# Nanobody substitutions against a Salvia divinorum B3 domain protein

The surface covered by the starting nanobody was a patch of strands and loops, bearing a tryptophan, a leucine and several prolines, on B3 domain-containing protein isoform X2 from Salvia divinorum. All structures and effects on binding described here were computed, and none was tested experimentally.

Target sequence, possibly a single domain of the protein: MEAFTCVLIAANFARGLNLPTIWWKTHIEDKDCTEEFTVWVGDYPWTMYVTTEAENVWISSGWKTFARANEFCVGTMCRFGLLPWPAKTFNVTFSR

Starting nanobody: EVQLVESGGGLVQAGGSLRLSCVASGIKLDDNLYAWYRQPPGNERDWVATIHNDLQRYADSVKGRFTVSRDNAKNTLYLQMNSLEPEDTATYYCWDPHETIWGQGTLVTVSS

The two are predicted to dock like this:
Amino acid sequence: MEAFTCVLIAANFARGLNLPTIWWKTHIEDKDCTEEFTVWVGDYPWTMYVTTEAENVWISSGWKTFARANEFCVGTMCRFGLLPWPAKTFNVTFSR
Amino acid sequence: EVQLVESGGGLVQAGGSLRLSCVASGIKLDDNLYAWYRQPPGNERDWVATIHNDLQRYADSVKGRFTVSRDNAKNTLYLQMNSLEPEDTATYYCWDPHETIWGQGTLVTVSS
């Protein structure tokens, strides 16, 4: 399963979550309909919207609500595992 | 070695029902994320349904007609397919996070 890891910093709670651009270009960029994703954490699916502009990829909607509901904090490590396309789904695991 | 073996496919009339099974070996099914995919003849692989614990998501084309479920005691993932349409004709595959190779799948053919 293709995956990337983020370690959360203060900016991720104030402004949002940037995604690894190289990883995105390798695994997502050439796919159709890449703006809306289902993100699973534990027993609950979340809808997130992703915006891409030039060299930046970030979650434009859904991240802060998701992070708050799961009590994420600075230093939380999240692993985003991508299901085979076209599920448009990430499975997220984390450690505090 | 992890294996998922699909079964339960066959020929069915439009409006009919089938229940597909996916028996796992080399792992025990648990609260992890599992999915069903399908590949129509001559077309690209398509996503059908995802299950994580007791929650499910479905592709719009099957929502309300298909139900995914899991029986951990039998180490089996199921796809109940109701109100089948000719557009549902495909080879169906199950998927789990440990599998790196698609299996042979099970062919479903829906006649009009």

Numbering runs sequentially along each chain rather than following an antibody scheme. Each mutant carried one binder substitution and was compared with the running best, initially the starting nanobody.

Mutant 1. p.Trp95Leu changed a CDR3 residue that rested against target Met1, Leu83 and Pro84. With it applied, binding was presumably reduced. No reliable bound arrangement emerged, perhaps because leucine could not cover the nonpolar surface spanned by the indole ring.

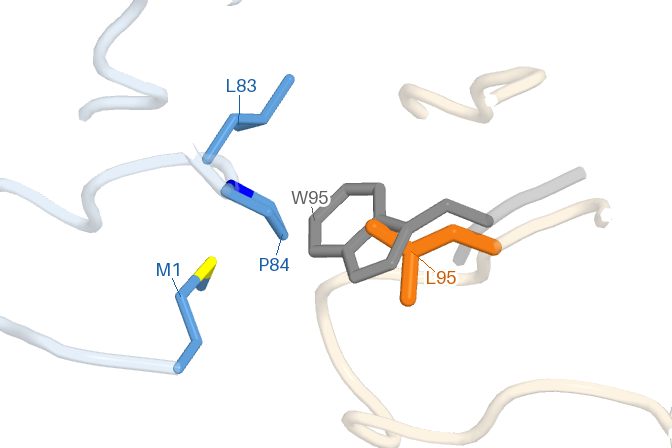
p.Trp95Leu beside target Met1, Leu83 and Pro84, with the old side chain gray, the new one orange and target residues blue. In every panel, a dashed line is a polar contact in that particular model; a bond that most other predictions lack is treated as absent in the text.

Mutant 2. p.Thr100Gln altered a CDR3 residue with no consistent target contact. The substitution was predicted to be detrimental to binding. The complex became uncertain, which the contacts did not explain.

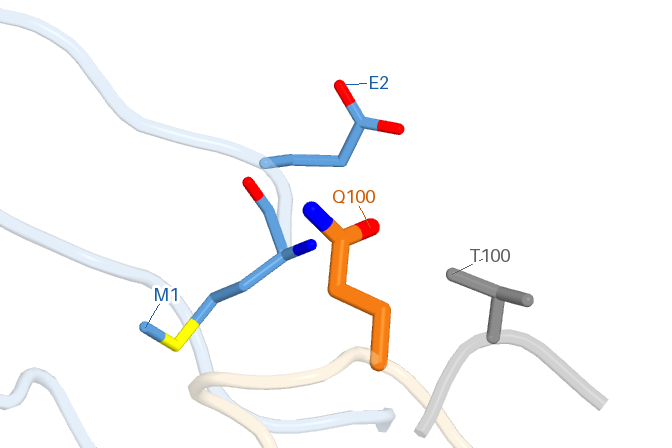
p.Thr100Gln laid onto the earlier design's pose, near target Met1 and Glu2.

Mutant 3. p.Leu33Trp replaced a CDR1 leucine nestled against target Trp40, Leu83 and Asn91. Predicted affinity fell. The nanobody could not be placed with confidence, suggesting that the indole was too bulky for this site.

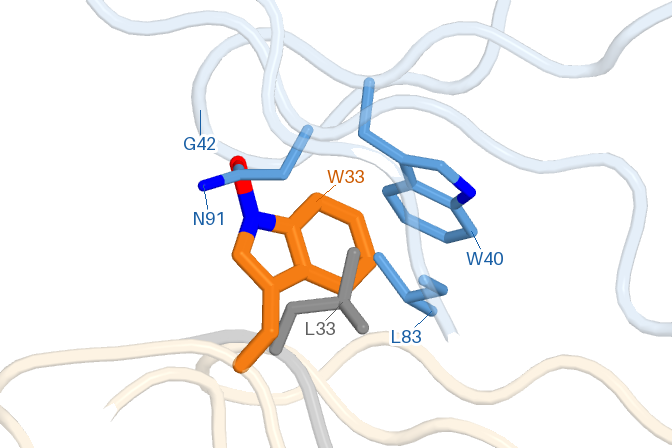
p.Leu33Trp with target Trp40, Gly42, Leu83 and Asn91.

Mutant 4. p.Thr50Ser was tried in CDR2, where threonine touched target Trp40; binding dropped, per the model. The docking was left unresolved. Serine lacks threonine's methyl group, which may have been needed against the ring.

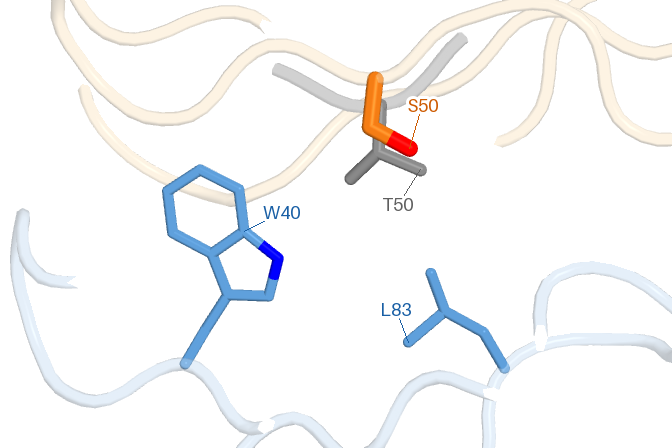
p.Thr50Ser with target Trp40 and Leu83.

Mutant 5. p.Leu33Tyr put a phenol in place of the leucine contacting target Trp40, Leu83 and Asn91. With this change, binding was presumably weakened. As with tryptophan, no dependable complex formed, possibly because a rigid ring fitted poorly.

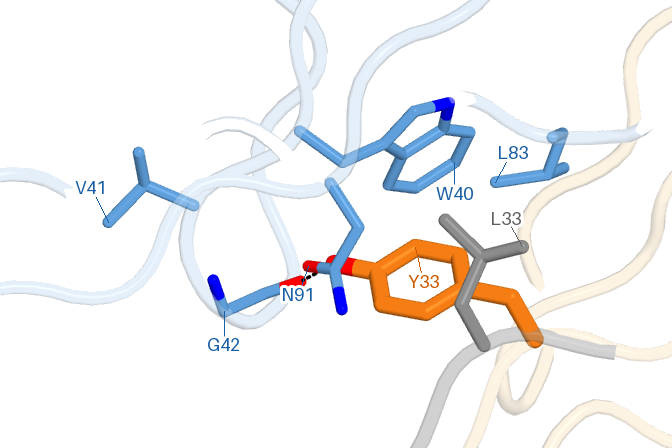
p.Leu33Tyr with target Trp40, Val41, Gly42, Leu83 and Asn91.

Mutant 6. p.Arg57Thr shortened a CDR2 side chain that lay against target Thr38 and Pro45. It was predicted to be highly beneficial for binding, and the mutant became the running best. Thr57 kept target Pro45 and exchanged Thr38 for Trp40. A compact, branched residue probably suited these rings better than a long, flexible, charged one.

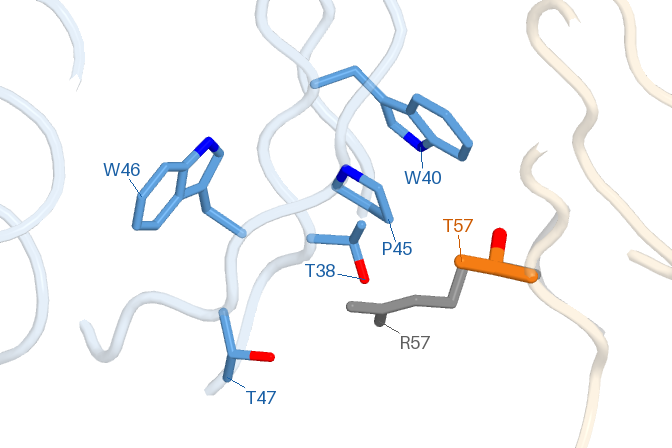
p.Arg57Thr with target Thr38, Trp40, Pro45, Trp46 and Thr47.

Mutant 7. p.Thr50Asn introduced an amide where threonine met target Trp40. Modeled affinity was greatly reduced. Asn50 still touched that tryptophan and added a hydrogen bond to target Thr89, but this apparently did not repay the cost of placing a larger polar group at the interface.

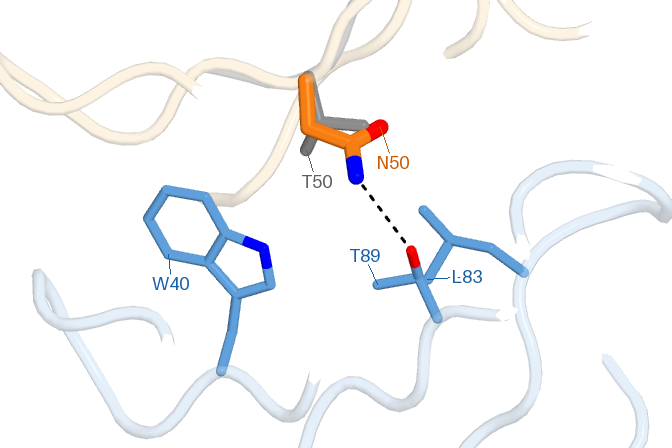
p.Thr50Asn with target Trp40, Leu83 and Thr89.

Mutant 8. p.Thr50Val was tried at the same contact with target Trp40, swapping a hydroxyl for a methyl; computed binding dropped. Valine preserved the contact, so the contacts alone gave no explanation. Together with serine and asparagine, it suggested that both threonine's shape and its hydroxyl mattered.

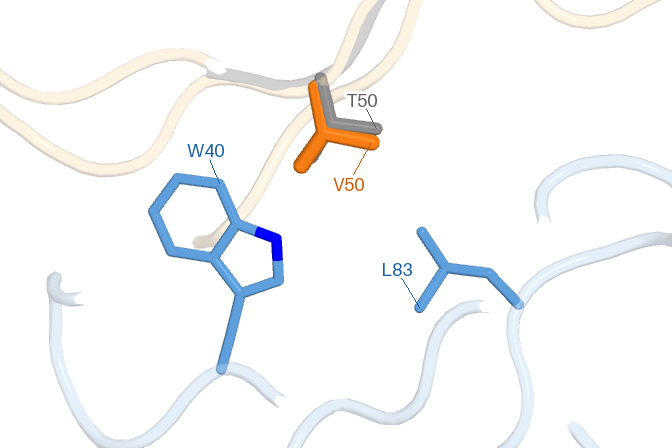
p.Thr50Val with target Trp40 and Leu83.

Mutant 9. p.Asp31Gly removed a CDR1 side chain that had no lasting contact with the target. Binding was presumably reduced as a result. Gly31 made no steady contact either, while binder Tyr37 gained target Pro86 and binder Pro97 lost target Met1. Glycine may have loosened the loop and shifted the fit.

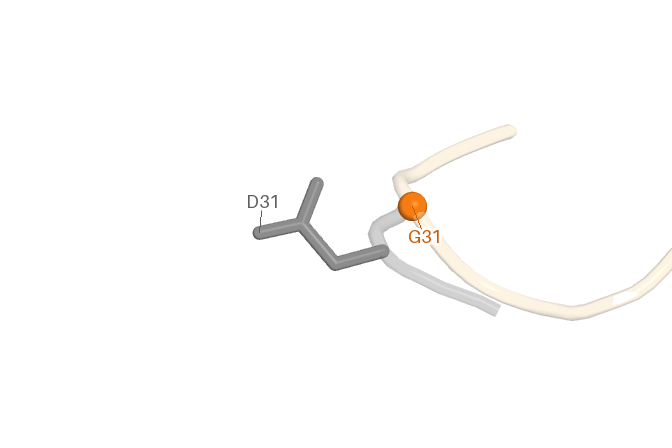
p.Asp31Gly, with no target residue close enough to be drawn.

Mutant 10. p.Thr57Val replaced the threonine lying on target Trp40 and Pro45. It was predicted to be about neutral for binding, and Thr57 stayed. Valine made the same contacts, implying that compact shape counted for more here than the hydroxyl.

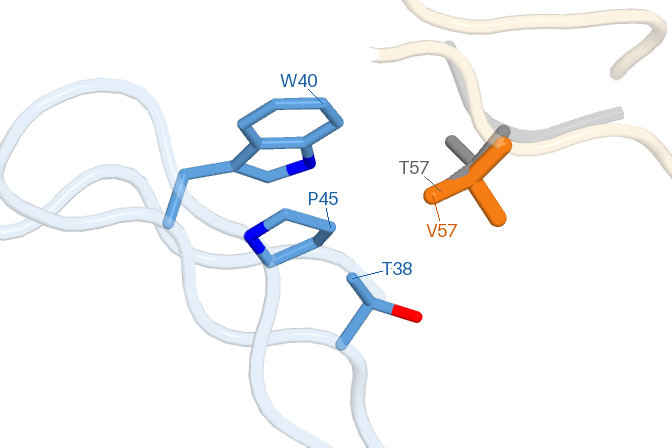
p.Thr57Val with target Thr38, Trp40 and Pro45.

Mutant 11. p.Leu33Tyr revisited the leucine against target Trp40, Leu83 and Asn91, now with Thr57 in the binder. Expected affinity fell sharply. The placement was again unreliable, so the improvement in CDR2 had apparently made no room for the ring.

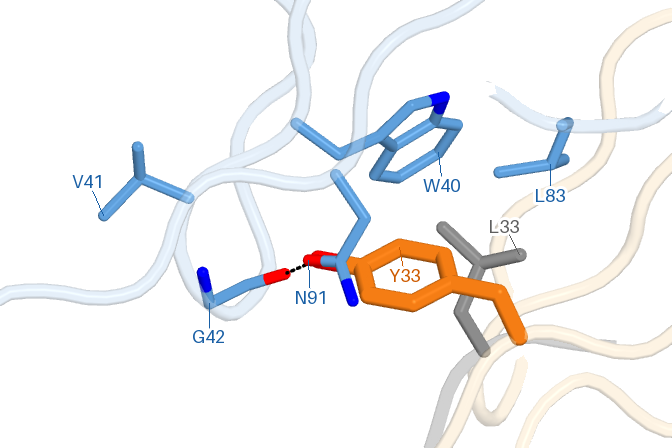
p.Leu33Tyr with target Trp40, Val41, Gly42, Leu83 and Asn91.

Mutant 12. p.Leu33Trp was also tried on the Thr57 binder, at the same contact with target Trp40, Leu83 and Asn91; binding dropped steeply, per the model. No convincing complex was obtained, consistent with crowding.

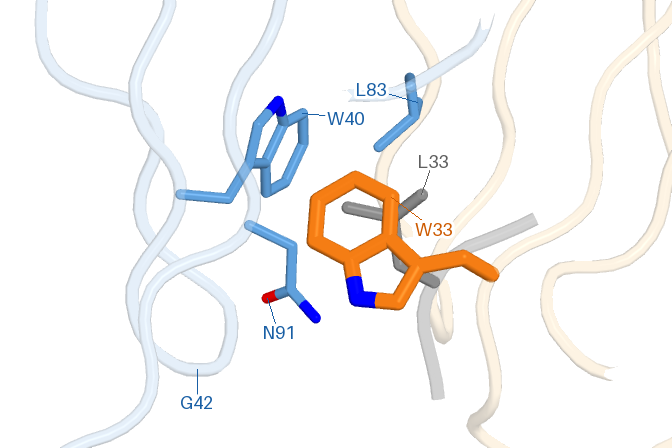
p.Leu33Trp with target Trp40, Gly42, Leu83 and Asn91.

Mutant 13. p.Thr57Met lengthened the side chain touching target Trp40 and Pro45. With methionine there, binding was presumably reduced. Met57 held both contacts and reached target Thr38, as arginine had. Since methionine is uncharged, length and flexibility seemed to be a drawback in themselves.

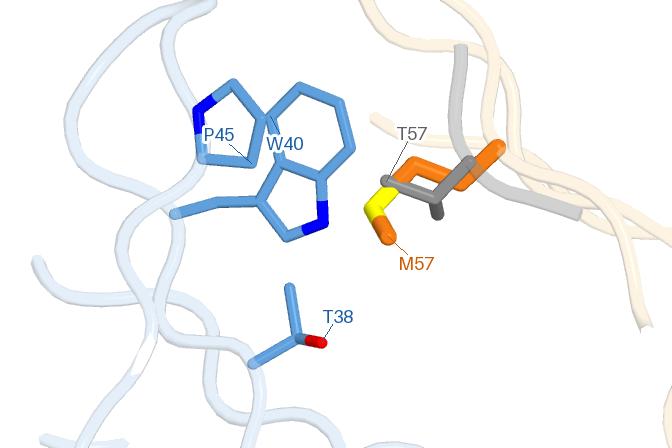
p.Thr57Met with target Thr38, Trp40 and Pro45.

Mutant 14. p.Pro97Ile changed a CDR3 proline that contacted target Met1. It was predicted to benefit binding and was carried forward with Thr57 as the running best. Ile97 retained target Met1 and reached Asn91, while binder Tyr37 picked up target Pro86. The larger aliphatic side chain probably filled space that proline had left open, though a freer backbone may also have helped.

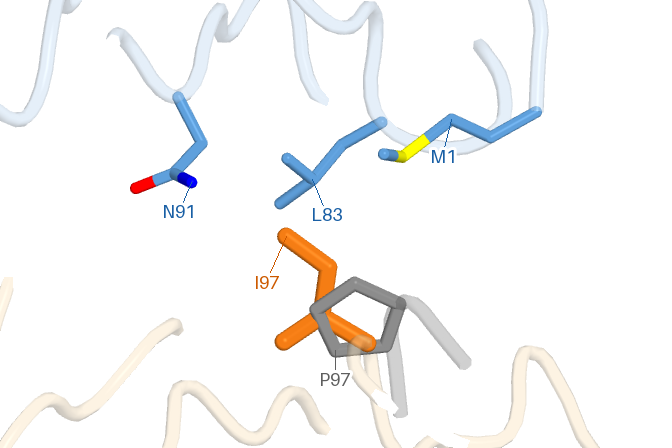
p.Pro97Ile with target Met1, Leu83 and Asn91.

Mutant 15. p.Trp95Val shrank the CDR3 residue that, in the running best, covered target Leu83 and Pro84. Predicted affinity was much lower. Val95 had no stable hold on the target, and binder Ile97 moved from target Asn91 to Leu83. As with leucine, a smaller side chain seemed unable to replace the broad indole.

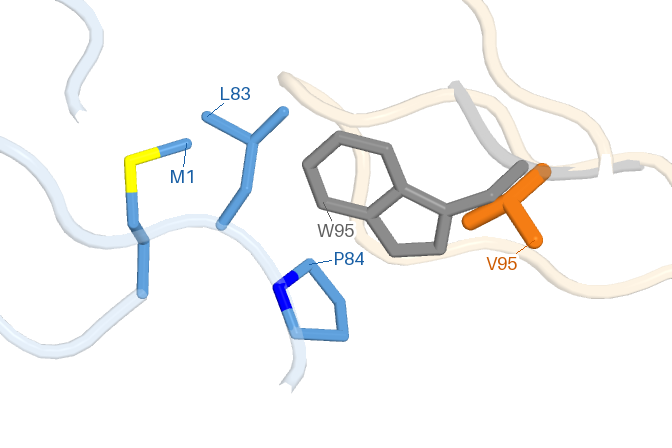
p.Trp95Val with target Met1, Leu83 and Pro84.

Mutant 16. p.Thr50Val was tried again at the contact with target Trp40, now alongside binder Ile97; modeled binding declined. Val50 kept the contact, but binder Tyr37 lost target Pro86. The repeat supported a role for the hydroxyl, although no target partner for it was identified.

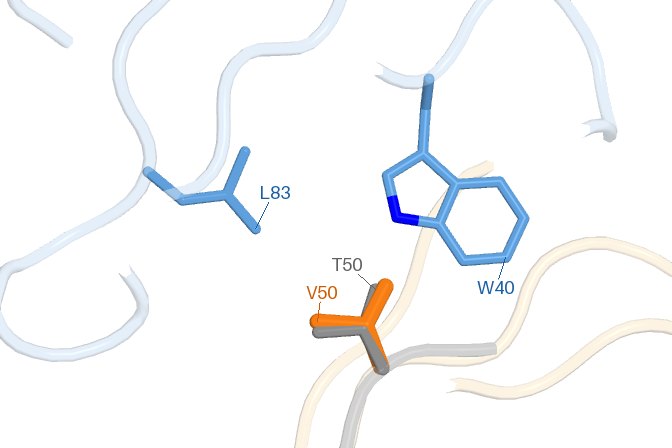
p.Thr50Val with target Trp40 and Leu83.

Mutant 17. p.Leu33Phe set a plain phenyl ring where leucine met target Trp40, Leu83 and Asn91. With it applied, binding was presumably far weaker. Phe33 kept those partners, but binder Leu55 lost target Pro45. Even a ring without polar atoms fared poorly, pointing to bulk or shape as the likely problem for all the aromatics tried here.

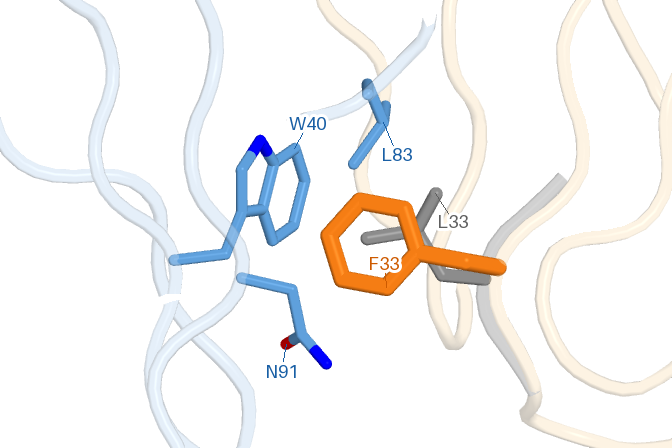
p.Leu33Phe with target Trp40, Leu83 and Asn91.

Mutant 18. p.Leu55Ala trimmed a CDR2 leucine that lay across target Trp40, Tyr44 and Pro45. It was predicted to be beneficial for binding, and the mutant became the running best. Ala55 touched only target Trp40, and binder Asn53 lost its hydrogen bond to target Asp43. These losses did not explain the gain, although the smaller residue may have eased crowding in the loop.

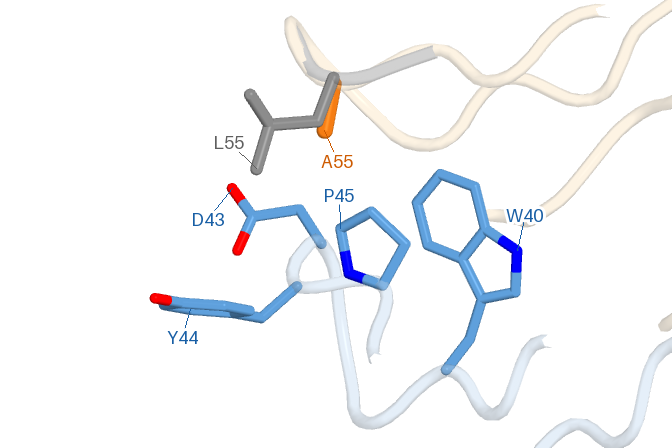
p.Leu55Ala with target Trp40, Asp43, Tyr44 and Pro45.

The best design overall combined p.Arg57Thr, p.Pro97Ile and p.Leu55Ala. Its modeled interface was confident, and it was predicted to bind far better than the starting nanobody.

Final nanobody: EVQLVESGGGLVQAGGSLRLSCVASGIKLDDNLYAWYRQPPGNERDWVATIHNDAQTYADSVKGRFTVSRDNAKNTLYLQMNSLEPEDTATYYCWDIHETIWGQGTLVTVSS

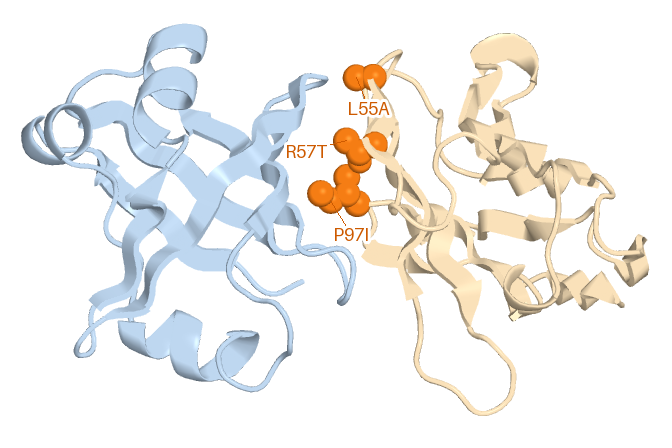
The final complex, with the target pale blue, the binder pale orange and side chains that differ from the start as orange spheres.

The predictions favored a binder that surrounded target Trp40 with modestly sized side chains: leucine at 33, threonine at 50, alanine at 55 and threonine or valine at 57. Against target Met1, Leu83 and Pro84 they favored the broad ring of binder Trp95, with isoleucine at 97 extending the coverage to target Asn91.

Several binder positions that were never varied completed the modeled interface. In CDR2, His52 touched target Trp40 and Asp43 and hydrogen-bonded to the backbone of Gly42, while Asn53 rested on target Asp43. Framework Tyr37, Trp47 and Trp102 covered the target loop from Pro84 to Ala87, with backbone hydrogen bonds from binder Tyr37 to target Pro84 and from binder Arg45 to target Trp85.

The predictions disfavored aromatics at binder position 33, serine, asparagine or valine at 50, long side chains at 57 and smaller aliphatic ones at 95. They also argued against glycine at 31 and glutamine at 100, although the original residues there made no steady contact. Overall, they favored a close fit of side-chain shape over simply adding contacts or hydrogen bonds.